Engineer: How does a small helical binder cover a site that is mostly hydrocarbon and aromatic rings, yet dotted with polar groups? Our target is a transcription factor domain-containing protein from Aspergillus.

Target sequence: MARNEINTPVILSSFKTRIDDLLTSPPPSTHIEALAYTQSLILYQIMRLFDGDIHARVSAEPLIPVLKTAALNLLSLVHFPAVEAETDSSAPMEAVMQSWSDWVYQESARRTALFSFYLIQIYRLIIGENNLSCDGRLGLNHSWYLSAQLWNAQTAFDFAVAWNENQHFLICNADFVGALQSARPADVDLFGRMLLSTVLGVDQAKAWFYSRGAIL

The two-helix binder starts as: MRREALREIFESIKKIAKELIDIIDELEERSDDDDEKFFYRFIRNFLEDLLPIIEKILRVFFDD

The two are predicted to dock like this:
């Protein structure tokens, strides 16, 4: 039976219990708590996808509005960067270093919200719903940073070097056109590869990488 | 919420994501339907792309 295809190890059963407690508790009170809450809901939605038959998805439906609300709340905590400020060069290294942890939170929240909306769209596609967004942008208007050098920085110093020495590749409204004209394959991390494949289609994403000597 | 409690929540989220990846890998391997295999691979990759976010938060905000 498909609903038991995923063994429910003690850790997953314990997680289900904590999610149930979380859903009956007061909403998160801090930015970092909102992030944990939303990421927990993403994982729980994925677990619920396997609670029944993949082709008859009913078990995940009750939590979709909860996840959508959590993702919208998370976006309300994010500041949209100005394109003009993103093109400023010569920022003092110390100031950029001091901004790293906040940038990591902001980018993590942007990416987590995008994951949430992406998962919701995938769920709706699986159950045959026809009111999906038609623009191929996952219904998202908020920006995020494509640059793997920024995201993969391991220290505040590495972040500041990457910030001052590389293009940031800010993606707005799922519009990759400008970034793809100047980016190299190494500029696109795992998250970027996922979204690029979704927006362009797998074959066009593969062609972009192939034409630059790389593999998707 | 206390910092240590938040750290443990993110550590648990990471463990759950890794457990789900392992389960999905096994489901994909056992499937003999190409559409099911594609779906399992897609969800697995989705989880693999989420893990770096969880790990980044742990490293930047909870690594002593």
């Amino acid at each position: 039976m498909a609903r038991n295809e995923i063994n429910t190890p003690v850790i997953l059963s314990s997680f289900k219990t904590r999610i149930d407690d979380l859903l009956t508790s007061p909403p998160p009170s801090t930015h970092i708590e909102a992030l944990a809450y939303t990421q927990s809901l993403i994982l729980y939605q994925i677990m619920r996808l396997f609670d029944g038959d993949i082709h008859a998805r009913v078990s995940a439906e009750p939590l979709i509005p909860v996840l959508k609300t959590a993702a919208l709340n998370l976006l309300s905590l994010v500041h949209f960067p100005a394109v003009e400020a993103e093109t400023d060069s010569s920022a003092p290294m110390e100031a950029v270093m001091q901004s790293w942890s906040d940038w990591v939170y902001q980018e993590s929240a942007r990416r987590t919200a995008l994951f949430s909306f992406y998962l919701i769209q995938i769920y709706r596609l699986i159950i045959g719903e026809n009111n999906l967004s038609c623009d191929g942008r996952l219904g998202l208007n908020h920006s995020w940073y494509l640059s793997a050098q920024l995201w993969n920085a391991q220290t505040a110093f590495d972040f500041a070097v990457a910030w001052n020495e590389n293009q940031h590749f800010l993606i707005c409204n799922a519009d990759f056109v400008g970034a793809l004209q100047s980016a190299r394959p190494a500029d696109v991390d795992l998250f970027g590869r996922m979204l690029l494949s979704t927006v362009l289609g797998v074959d066009q994403a593969k062609a972009w990488f192939y034409s630059r000597g790389a593999i998707l | 919420m206390r910092r240590e409690a938040l750290r443990e929540i993110f550590e648990s989220i990471k463990k759950i994501a890794k457990e789900l990846i392992d389960i999905i890998d096994e489901l994909e391997e056992r499937s003999d339907d190409d559409d099911e295999k594609f779906f399992y691979r897609f969800i697995r990759n989705f989880l693999e792309d989420l893990l770096p976010i969880i790990e980044k938060i742990l490293r930047v905000f909870f690594d002593d």

Analyst: It has to bury nonpolar surface without stranding hydrogen-bonding groups. The structures and binding effects here are model predictions, plausible guesses rather than measurements.

Engineer: What happens with F42Y, I54A and K56R in the binder's second helix?

Analyst: This candidate ranks far lower. Tyr42 trades the target's Tyr118 for Met194 and a hydrogen bond to Thr198, while position 54 stays marginal. Arg56 bonds to the target's Asn152 but loses Val104 and the Ala153 backbone. The new bonds may not repay those losses.

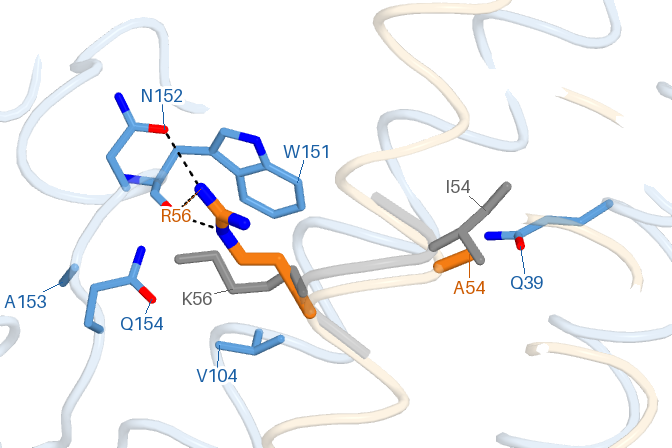
K56R and I54A near target Gln39, Val104 and Trp151 to Gln154, with old side chains gray, new ones orange and target residues blue. Dashes in these pictures mark polar contacts in a single prediction; the discussion ignores those that don't recur across predictions.

Engineer: And I13F and K15R in the first helix, with D49I in the second?

Analyst: They are predicted to be harmless, but no better. Phe13 adds the target's Phe15 and Ser40, Arg15 stays against its Ile11, and Ile49 adds its Phe191. Broader contact brings no evident gain, so the parent sequence stays.

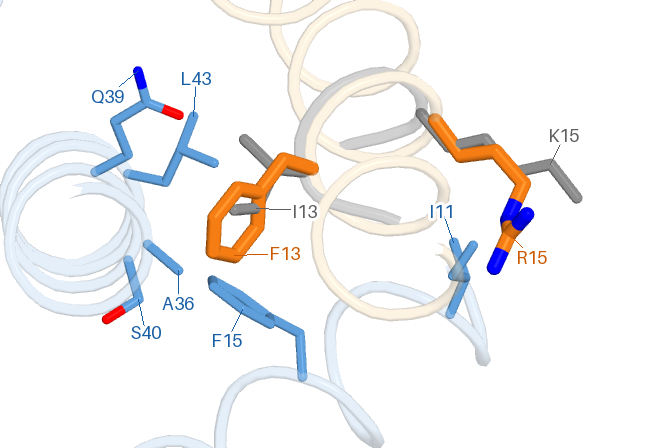
I13F and K15R beside target Ile11, Phe15, Ala36, Gln39, Ser40 and Leu43.

Engineer: What about L50I, I54Y and F61L, along the second helix?

Analyst: The predicted effect is strongly negative. Tyr54 gains a hydrogen bond to the target's Gln39, but Ile50 leaves its Phe115 and Leu61 leaves its Tyr105. Losing two contacts with aromatic rings probably outweighs that bond.

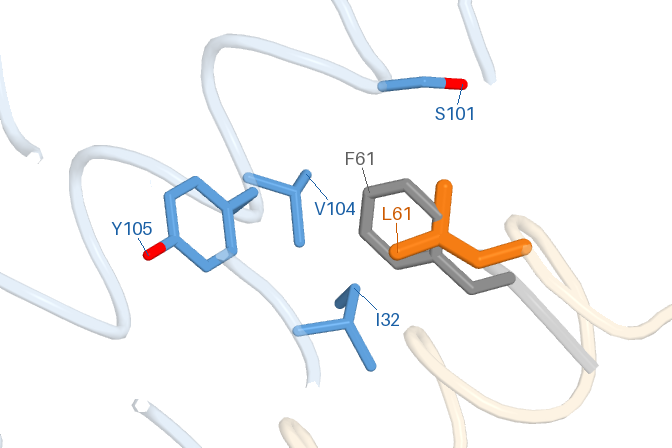
F61L beside target Ile32, Ser101, Val104 and Tyr105.

Engineer: Suppose we combine E19F in the first helix with I54N and V60D.

Analyst: It ranks about level, so the parent sequence stands. Previously unengaged, position 19 now reaches the target's Ile11 and Leu12. Asn54 bonds to the target's Gln39, and Asp60 exchanges Trp100 and Val104 for a bond to Ser101. The binder also shifts, clouding attribution.

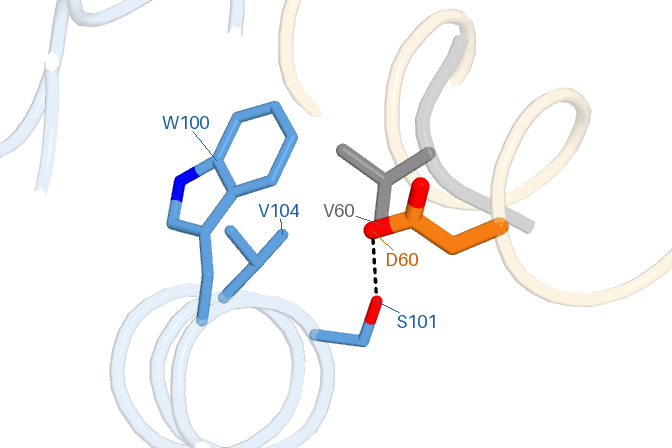
V60D beside target Trp100, Ser101 and Val104.

Engineer: How do M1S, at the binder's tip, L47I and L50V fare?

Analyst: They are predicted to be very harmful. Ser1 loses the backbone hydrogen bond to the target's Glu33, while Ile47 and Val50 retain its Ile46 and Phe115. The contacts explain little, though both new beta-branched residues suit a helix less than leucine.

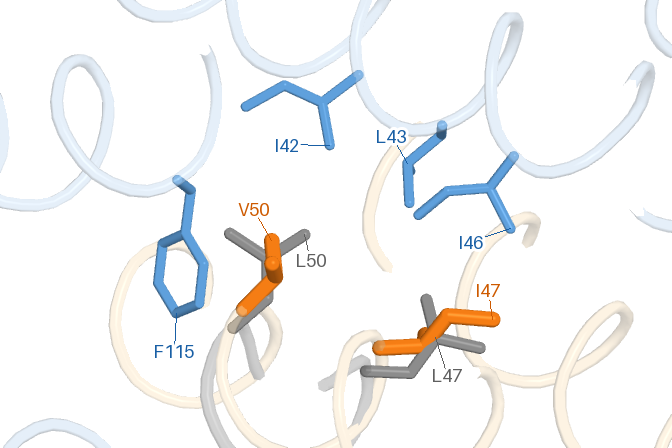
L50V and L47I near target Ile42, Leu43, Ile46 and Phe115.

Engineer: What of I9V and I24V in the first helix, with D49S?

Analyst: This candidate is predicted to bind better and becomes the parent sequence. Position 9 remains peripheral, and Val24 still meets the target's Phe50. Asp49 lay against the target's Phe115, Leu190 and Met194, whereas Ser49 keeps only Leu190. Removing a charge from oily surroundings may help, although the earlier candidate with isoleucine there gained nothing.

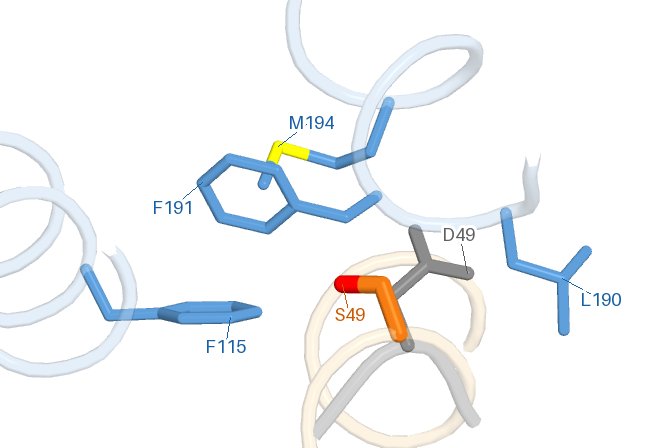
D49S beside target Phe115, Leu190, Phe191 and Met194.

Engineer: On that parent, what do A17G, Y40L and F62Y do?

Analyst: The predicted effect is neutral, and none is kept. In the first helix, Gly17 only grazes the target's Leu43. In the second, Tyr62 loosens from the target's Ile32, and Leu40 preserves the Phe50 contact, suggesting that a ring is optional there.

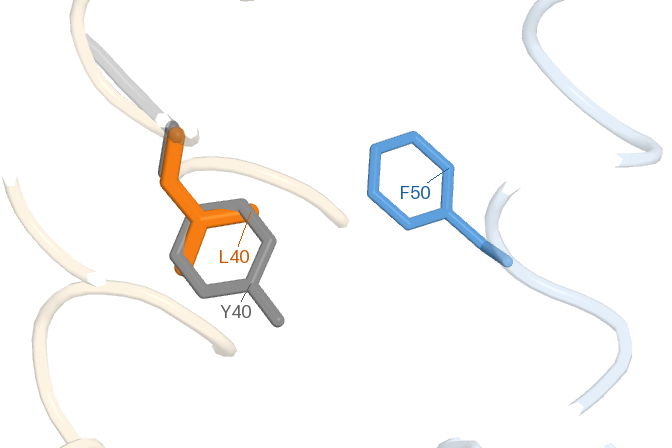
Y40L beside target Phe50.

Engineer: And M1R with F46L and I53D in the second helix?

Analyst: The candidate ranks lower. Arg1 drops the bond to the target's Glu33, and Leu46 keeps only Phe115 and Met194 from the ring's wider patch. Asp53 bonds to the target's Trp151 but gives up Ser108, Arg111 and Phe115. Burying a carboxylate there could be costly.

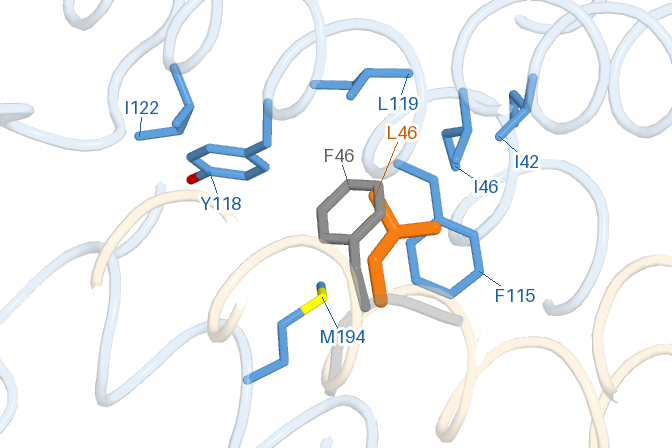
F46L among target Ile46, Phe115, Tyr118, Leu119, Ile122 and Met194.

Engineer: How about L6M and K15E in the first helix, plus F61Y?

Analyst: Predicted binding is essentially unchanged, as is the parent sequence. Met6 keeps the target's Ile32 and Glu33, while Glu15 leaves its Ile11. Tyr61 loses Ile32 but stays against Tyr105 and bonds to the Ser101 backbone, apparently an acceptable exchange.

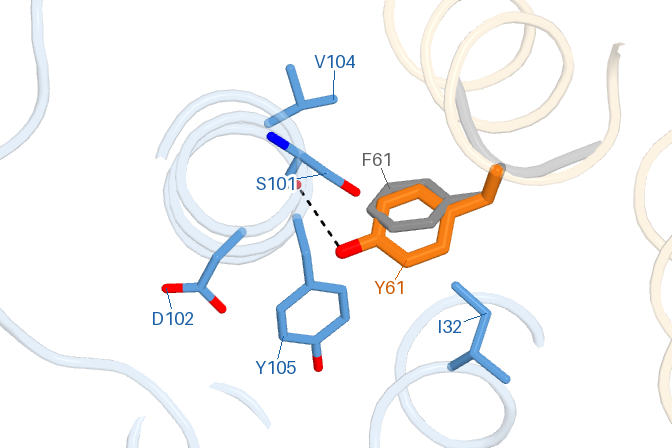
F61Y beside target Ile32, Ser101 and Tyr105.

Engineer: What follows from L20Q in the first helix, with E48M and F62K?

Analyst: This one is predicted to bind much more weakly. Met48 settles against the target's Leu190, but Gln20 loses Leu43, retaining Met47, and Lys62 abandons Ile32. Polar groups probably suit those greasy patches poorly.

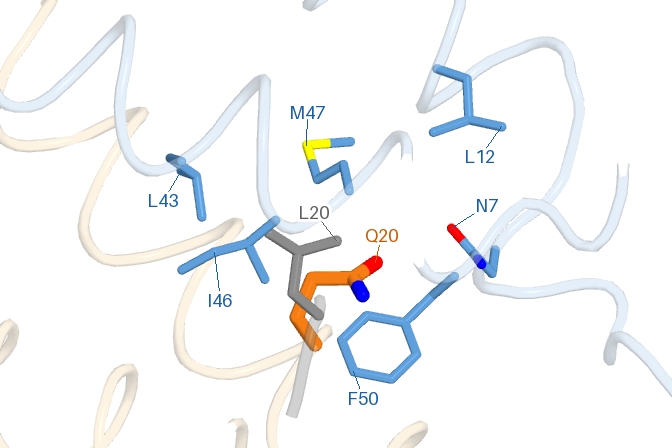
L20Q near target Leu12, Leu43, Met47 and Phe50.

Engineer: Take I13Y and I16M in the first helix, and V60M.

Analyst: It ranks far below the parent sequence. Tyr13 adds a bond to the target's Ala36 backbone, and Met60 keeps valine's partners. Met16 moves from the target's Ile11 and Leu12 toward Arg18 and Tyr44. The extra bulk may unseat the first helix.

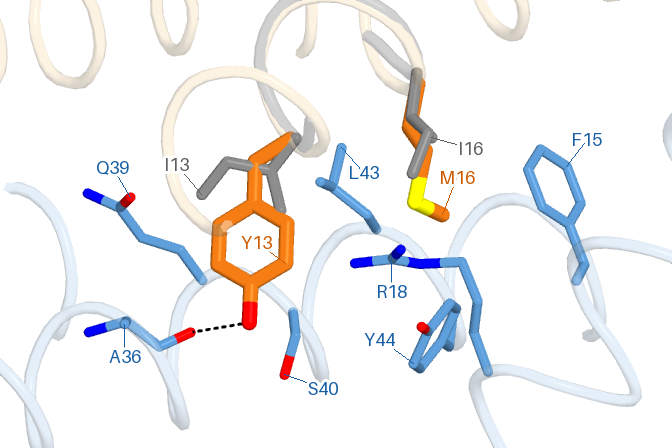
I13Y and I16M among target Phe15, Arg18, Ala36, Leu43 and Tyr44.

Engineer: What about A17K and E19G in that helix, with I57F opposite?

Analyst: The predicted effect is heavily negative. Lys17 loses the target's Leu43, and Gly19 its Pro9 and Leu12. Phe57 swaps the target's Leu35 and Ser108 for Ile32 and Tyr105, and the binder repositions. The ring may not fit where isoleucine did.

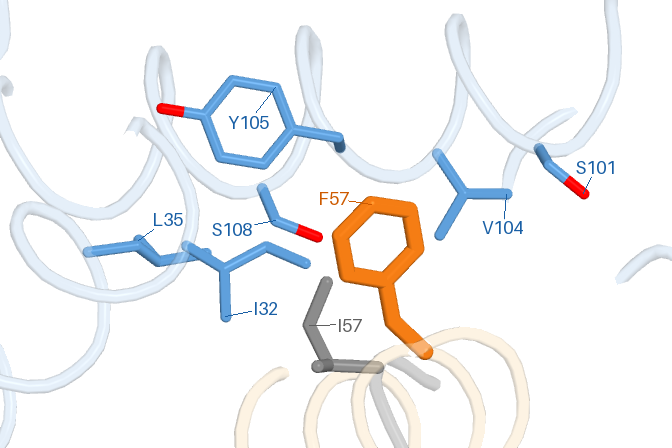
I57F among target Ile32, Leu35, Tyr105 and Ser108.

Engineer: And I13L with K15E and F46L?

Analyst: The combination is predicted to be helpful, making a new parent sequence. Leu13 adds the target's Gln39 to Ser40 and Leu43, and Glu15 scarcely reaches Ile11. Leu46 touches fewer target residues, namely Phe115, Tyr118 and Ile122, while the binder's Phe39 and Ile43 gain target Leu49. The helix may seat better, but F46L also appeared in a lower-ranked candidate, so the credit is uncertain.

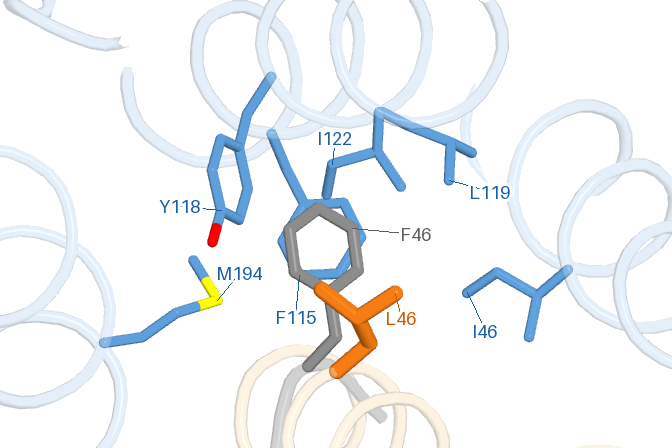
F46L near target Phe115, Tyr118 and Ile122.

Engineer: How do E36R, F39I and I53N affect the second helix?

Analyst: The candidate ranks about the same and is set aside. Previously free, position 36 bonds to the target's His55, while Ile39 keeps Ile126 but loses Leu49 and Phe50. Asn53 gives up the target's Arg111 and bonds to Gln39 and Ser108, which may compensate for burying an amide.

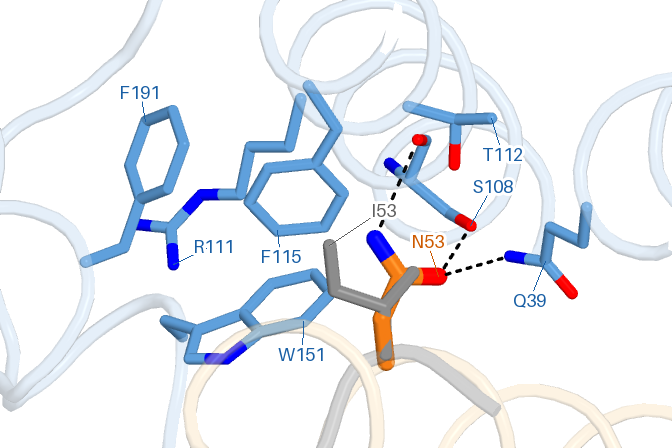
I53N among target Gln39, Ser108, Arg111 and Trp151.

Engineer: What about S12K in the first helix, with L46Q and L47K?

Analyst: It is predicted to bind far worse. Lys12 trades a hydrogen bond with the target's Arg18 for contact with Leu22. Gln46 keeps only the target's Phe115, Lys47 loses its Ile46, and the binder moves. Polar side chains likely disrupt this hydrophobic center.

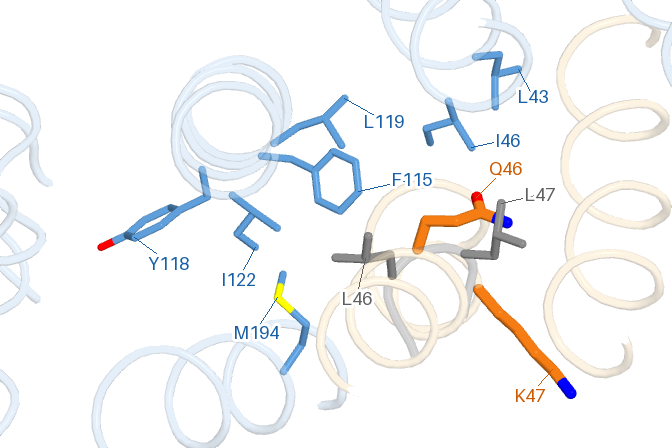
L46Q and L47K near target Ile46, Phe115, Tyr118 and Ile122.

Engineer: Which design ranks highest overall?

Analyst: The one carrying I9V, L13 from I13L, K15E, I24V, F46L and D49S, whose predicted interface is confident: MRREALREVFESLKEIAKELIDIVDELEERSDDDDEKFFYRFIRNLLESLLPIIEKILRVFFDD

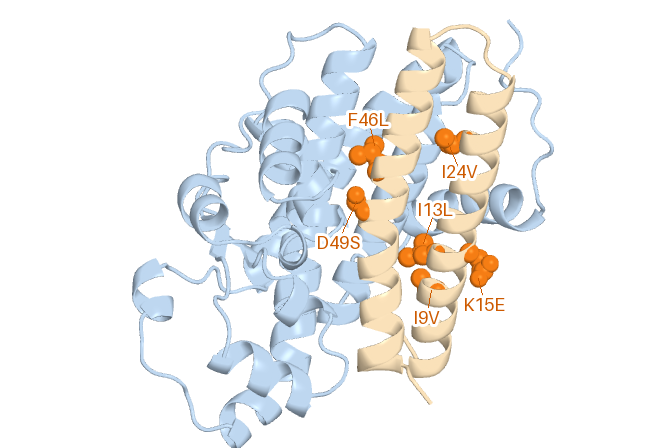
The final complex, with the target pale blue, the binder pale orange and side chains that differ from the start as orange spheres.

Engineer: So what does this target want?

Analyst: The predictions favor a hydrophobic core, with binder Leu13, Ile16 and Leu20 covering the target's Ile11, Phe15, Leu43 and Met47, and binder Leu46, Leu47 and Leu50 covering its Ile46, Phe115 and Tyr118. They also favor binder Ile57 against Leu35, a ring at 61 against Tyr105, a small neutral residue at 49, and hydrogen bonds from Ser12 to Arg18 and from Lys56 to the target's backbone. Polar residues seem tolerable at 53 and 60 when uncharged or near the edge, respectively, and given bonding partners. They argue against polar groups at 20, 46 and 47, beta branching at 50 and extra bulk at 16 or 57, though these remain inferences because the mutations came in groups.